The target is a PaREP1 family protein from Thermoprotei.

Target sequence: MQELPKPWFDLQAYKKTRLLEAKYEAEIARKFLDEGLIRNAAGKTYQAWKALVAGIAVDHRDKLKGLFTGKIKIKGGKMIEKVDWVIAIMPSTALKIVSQVIGGEISLYTNLALLIHQYQYNGPDKEGIVSPYTNDEIAKNDIILLLNEIEKILSTYS

Starting minibinder: MTLEERVRQKASKLLREAKKKGKYKLSVKARIAIALEIDEKFKDNFPQYKSAFDILREIEIYEDID

All structures and binding changes here are computed predictions, not laboratory measurements.

## Variant 1

How does predicted affinity change with binder mutations I32→L, E40→H, A52→G and Y62→S? I32 contacts target L20 and Y24, E40 pairs with target K31, A52 grazes target K44, and Y62 contacts target I74 and W85.

Result: Predicted affinity falls sharply. H40 loses the salt bridge and S62 only skims target K75; either loss may contribute.

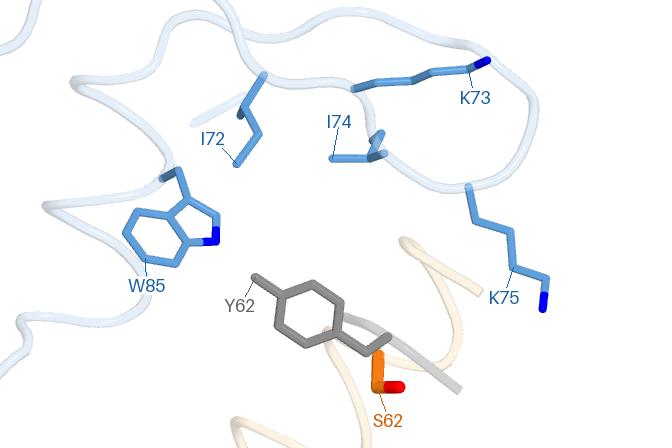
Y62→S near target I74, K75 and W85, with the old side chain gray, the new orange and target residues blue. Only one of the repeated predictions is pictured each time, with dashes for its possible hydrogen bonds; the text goes by what most predictions agree on, which may be fewer bonds.

## Variant 2

Does L36→Y enhance binding? Binder L36, in helix 2, rests against target I28.

Result: Yes, predicted binding improves, and the mutation is kept. Y36 retains I28 and adds packing and a backbone hydrogen bond with target Y24, which binder A35 and D39 now also engage. The larger ring may seat the helix better.

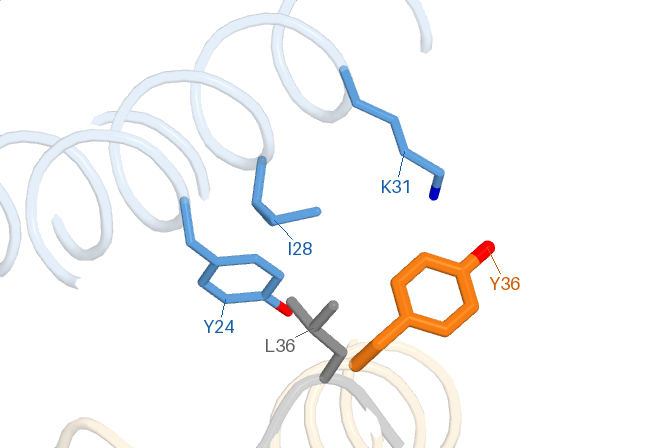
L36→Y beside target Y24, I28 and K31.

## Variant 3

Does F53→M raise affinity over the best design so far? Binder F53, in helix 3, lies against target E21, Y24 and E25.

Result: No, predicted affinity is greatly diminished. M53 keeps only E21, suggesting that a flexible chain cannot replace the flat ring against target Y24.

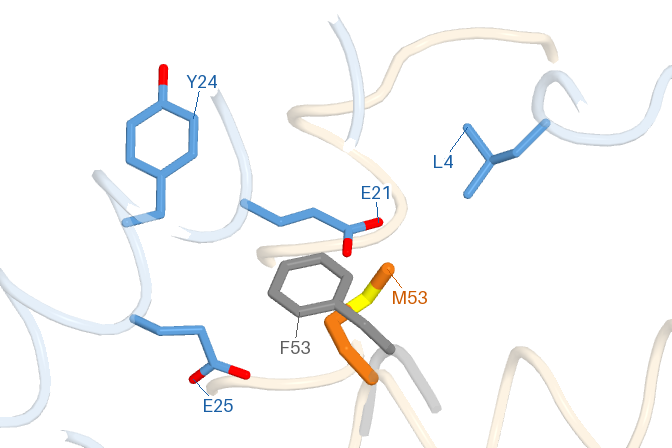
F53→M near target E21, Y24 and E25.

## Variant 4

What happens to affinity with E40→V, D54→N, E63→R and D64→K? Binder E40 pairs with target K31, and D54 with target R18 and K50; E63 and D64 adjoin target K75.

Result: Predicted affinity drops steeply. Those salt bridges vanish, N54 hydrogen-bonds to target Q47, and R63 puts positive charge beside K75. These basic target patches probably prefer acidic partners.

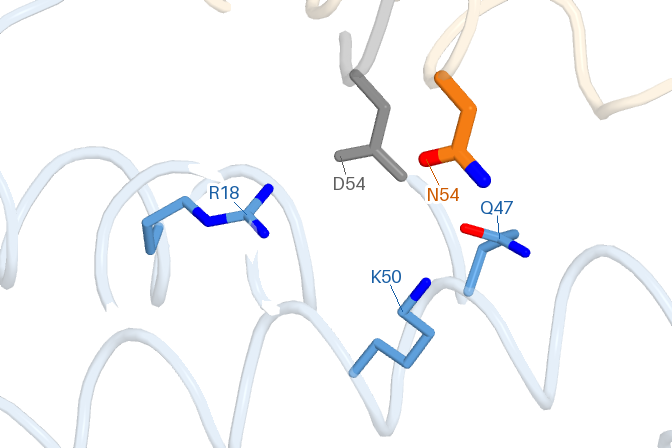
D54→N among target R18, Q47 and K50.

## Variant 5

Do F46→Y and E60→I strengthen binding? Binder loop residue F46 touches target R39, while E60, in helix 3, contacts target E3, L4, K6 and K75.

Result: No, modelled binding is much weaker. Y46 has no stable contact, and I60 keeps only L4. Losing the salt bridge to K6 may matter, but neither mutation is tested alone.

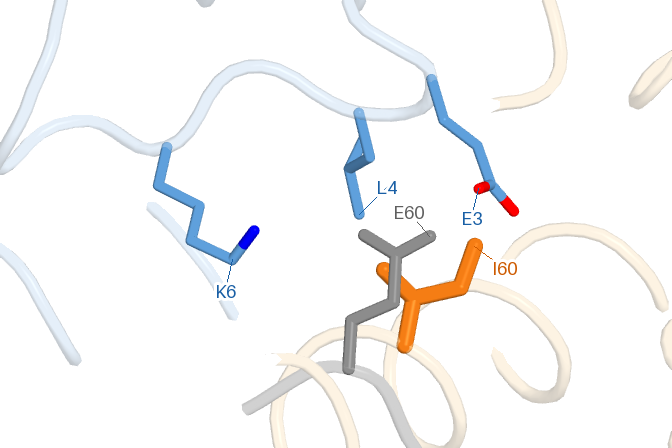
E60→I beside target E3, L4 and K6.

## Variant 6

Do L26→V and R31→Y give higher affinity than the best design so far? Binder L26 grazes target Q2, and R31, in helix 2, touches target L4.

Result: Yes, predicted affinity is higher, and both carry forward. V26 stays marginal, while Y31 lies against target E3 and L4 and hydrogen-bonds to the L4 backbone, possibly steadying the target's N-terminal loop.

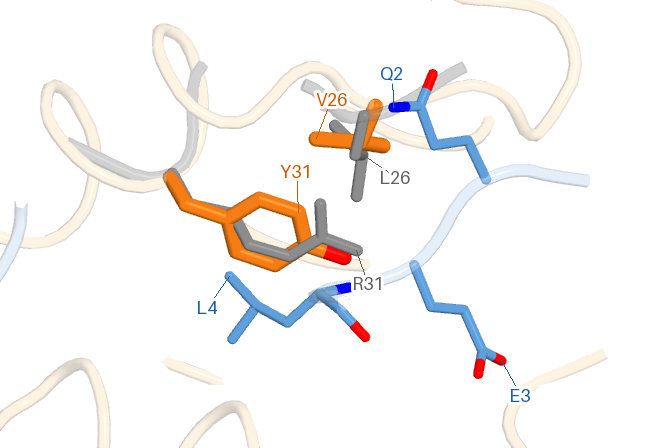
R31→Y and L26→V near target Q2, E3 and L4.

## Variant 7

How does affinity respond to S51→R, F53→H, R57→L and E60→K? Binder S51 hydrogen-bonds to target E25, F53 touches target E21 and Y24, and R57 and E60 pair with target E21 and K6 respectively.

Result: Predicted affinity falls sharply. The binder cannot be placed reliably, so its new contacts are unknown. Disrupted charge pairing is one plausible cause.

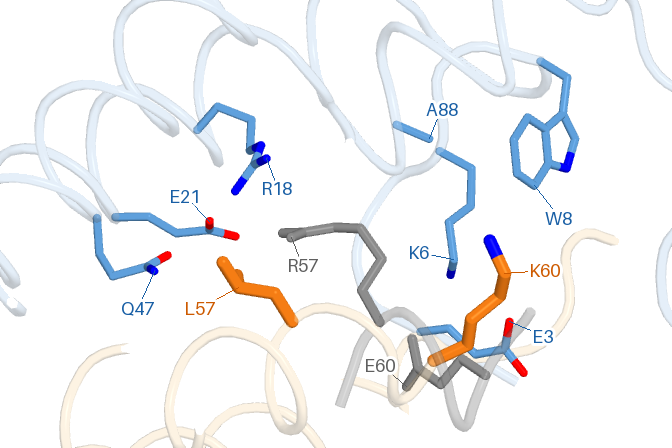
R57→L and E60→K, overlaid on the earlier design's pose, near target E3, K6, R18 and E21.

## Variant 8

Do Y24→G and F53→M improve binding? The binder's own Y24, in a loop, skims target Q2; F53 rests on target E21 and Y24.

Result: No, predicted binding weakens. M53 again misses target Y24, supporting a role for the ring, and binder Y31 loses its hydrogen bond to target L4.

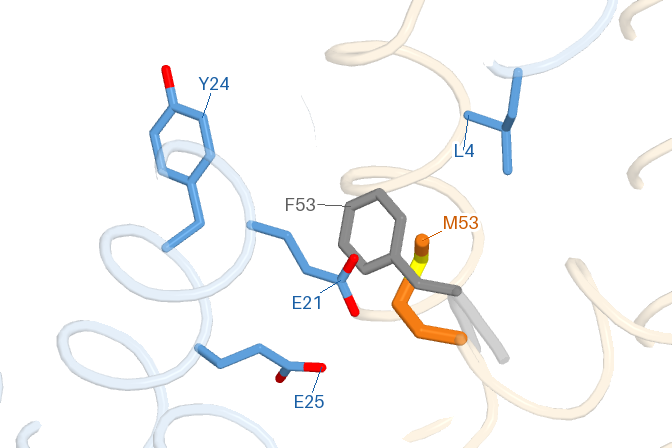
F53→M beside target E21, Y24 and E25.

## Variant 9

Do K10→E, V26→I, Y31→R and Y36→L increase affinity over the best design so far? Binder K10 has no stable contact and V26 grazes target Q2. Y31 touches target E3 and L4, and Y36 target Y24 and I28.

Result: No, computed affinity is far lower. R31 keeps only packing on L4, and L36 only on I28. Undoing both tyrosines and their hydrogen bonds probably contributes.

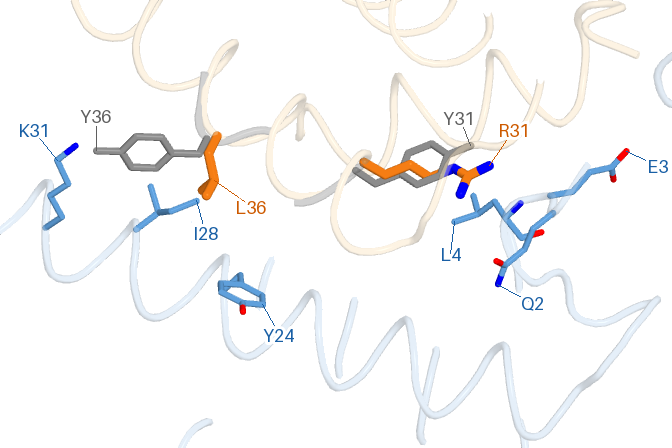
Y31→R and Y36→L near target E3, L4, Y24 and I28.

## Variant 10

How do N45→E and Q48→L affect affinity? In the binder loop before helix 3, N45 brushes target N40 and Q48 lies against target Y121.

Result: Predicted affinity rises, and both are kept. E45 remains marginal, while the L48 backbone hydrogen-bonds to target Q120. The loop may sit better, but these contacts do not clearly explain the gain.

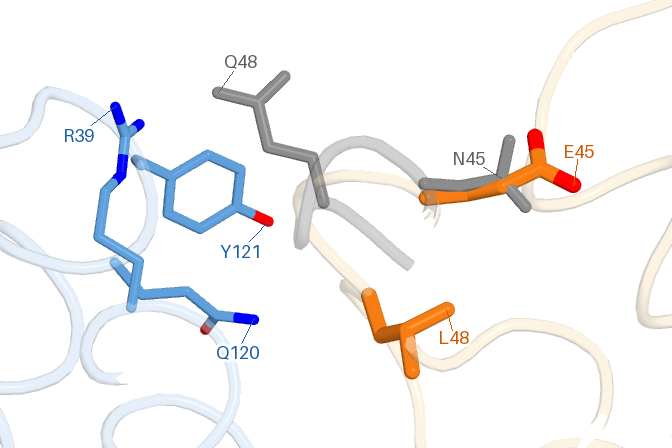
Q48→L and N45→E near target R39, Q120 and Y121.

## Variant 11

Do K19→Y, E40→D, K43→I and D66→Y enhance binding? Binder K19 touches target M1, E40 pairs with target K31, and K43 contacts target F32, E35, L37 and N40. D66 has no stable partner.

Result: No, predicted binding is greatly reduced, and no reliable complex emerges. Shortening E40 and removing K43's salt bridge to target E35 could both hurt.

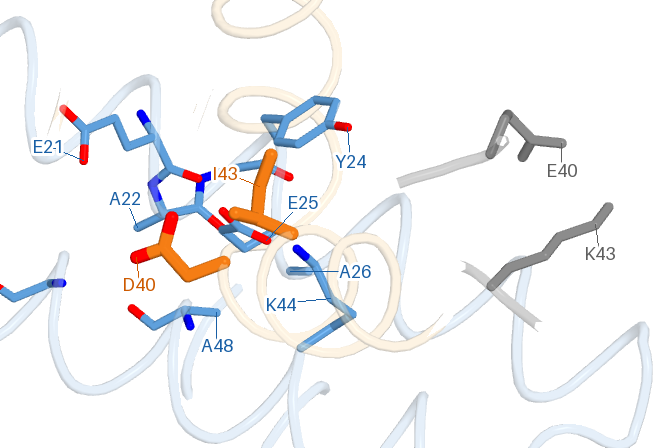
K43→I and E40→D, overlaid on the earlier design's pose, with target E21, Y24, E25 and K44.

## Variant 12

Does F53→R improve on the affinity of the best design so far? Binder F53 sits against target E21 and Y24.

Result: No, expected affinity is much lower. R53 forms a salt bridge with E21 but leaves target Y24 and approaches the positive target R18. A charge pair apparently cannot replace the aromatic packing.

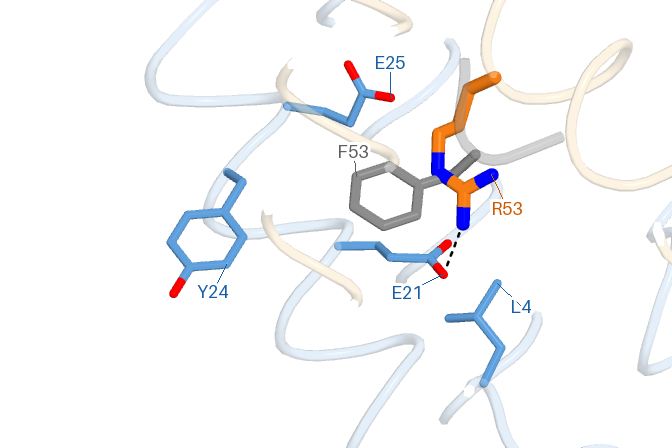
F53→R near target E21, Y24 and E25.

## Variant 13

What does R57→Q do to affinity? Binder R57, in helix 3, pairs with target E21 and lies along target K6 and R18.

Result: Predicted affinity drops steeply. Q57 makes only glancing contacts, and binder F53 loses target Y24. Arginine's reach and charge seem to outweigh any repulsion from R18.

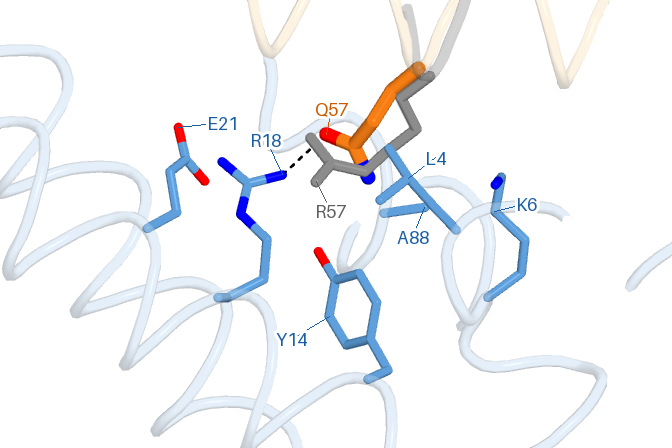
R57→Q among target K6, R18, E21 and A88.

## Variant 14

Do K23→G, Y24→G, I32→L and Y49→D strengthen binding? Binder K23 has no stable contact, and binder Y24 shares a backbone hydrogen bond with target Q2. I32 touches target Y24, while loop residue Y49 skims target Q47 and Q120.

Result: Yes, predicted binding strengthens, and all four carry forward. D49 hydrogen-bonds to target S92 and, through its backbone, target K50; L32 retains target Y24. A small acid may suit that polar patch, and the glycines may help binder K25 reach target M1, but no mutation is isolated.

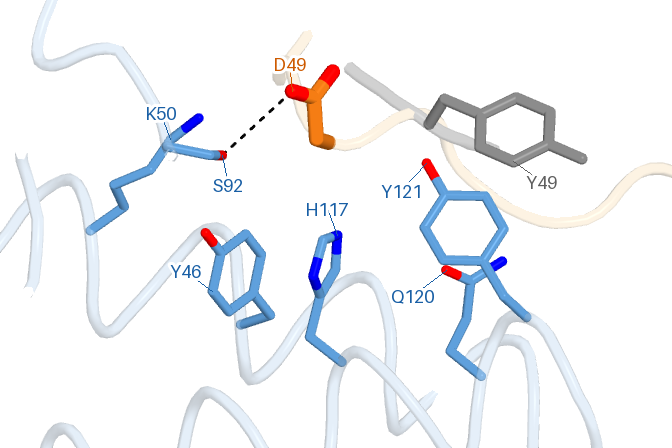
Y49→D near target K50, S92 and Q120.

## Variant 15

Do Y31→R, Y36→E, F46→Q and D49→I lift affinity above the best design so far? Binder Y31 contacts target M1 and L4, Y36 target Y24 and I28, F46 target R39, and D49 target K50 and S92.

Result: No, modelled affinity is greatly diminished. R31 loses its hydrogen bond, E36 leaves I28, and I49 cannot hydrogen-bond to S92. New Q46 contacts with target F32, N40 and K44 apparently fail to compensate.

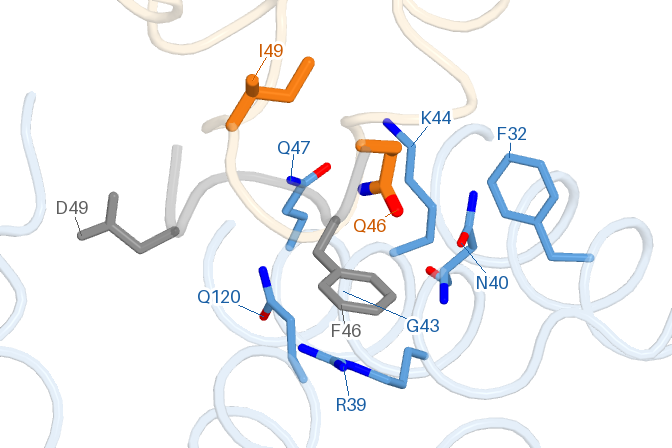
F46→Q and D49→I near target F32, R39, N40, K44 and Q47.

## Variant 16

How does affinity change with D39→E? Binder D39, in helix 2, hydrogen-bonds to target Y24 and pairs with target K44.

Result: Predicted affinity falls. E39 keeps the salt bridge and touches target I28, but loses the hydrogen bond, while binder L32 and Y36 lose packing. The longer chain probably unsettles a close fit.

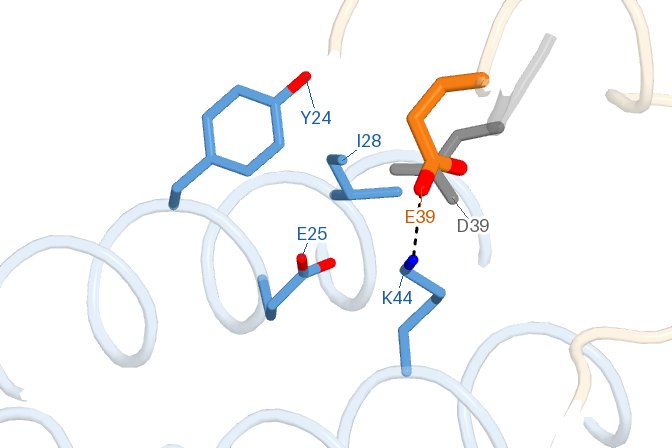
D39→E among target Y24, E25, I28 and K44.

## The final design

Variant 14 is the best overall, with predicted binding far better than the start's. It carries K23→G, Y24→G, L26→V, R31→Y, I32→L, L36→Y, N45→E, Q48→L and Y49→D.

Final sequence: MTLEERVRQKASKLLREAKKKGGGKVSVKAYLAIAYEIDEKFKDEFPLDKSAFDILREIEIYEDID

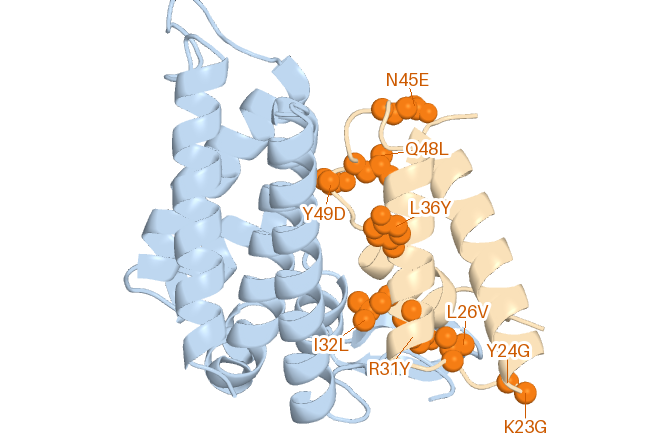
The final complex, with the target pale blue, the binder pale orange and side chains that differ from the start as orange spheres.

## What this target wants

The predictions favor aromatic rings around target Y24 and I28: tyrosine at binder position 36 and phenylalanine at 53. They also favor arginine at 57, reaching target E21, and a short aspartate at 39, linking target Y24 and K44. Single mutations support each choice.

Less certainly, combined mutations point to tyrosine at binder position 31 against the target's N-terminal loop, aspartate at 49 beside target S92, and lysine at 43 facing target E35. Acids at 40, 54 and 60 appear to suit target K31, R18 and K6 respectively.

The predictions argue against methionine or arginine at binder position 53, glutamine at 57, a longer acid at 39, and stripping away the acids that face the target's basic residues.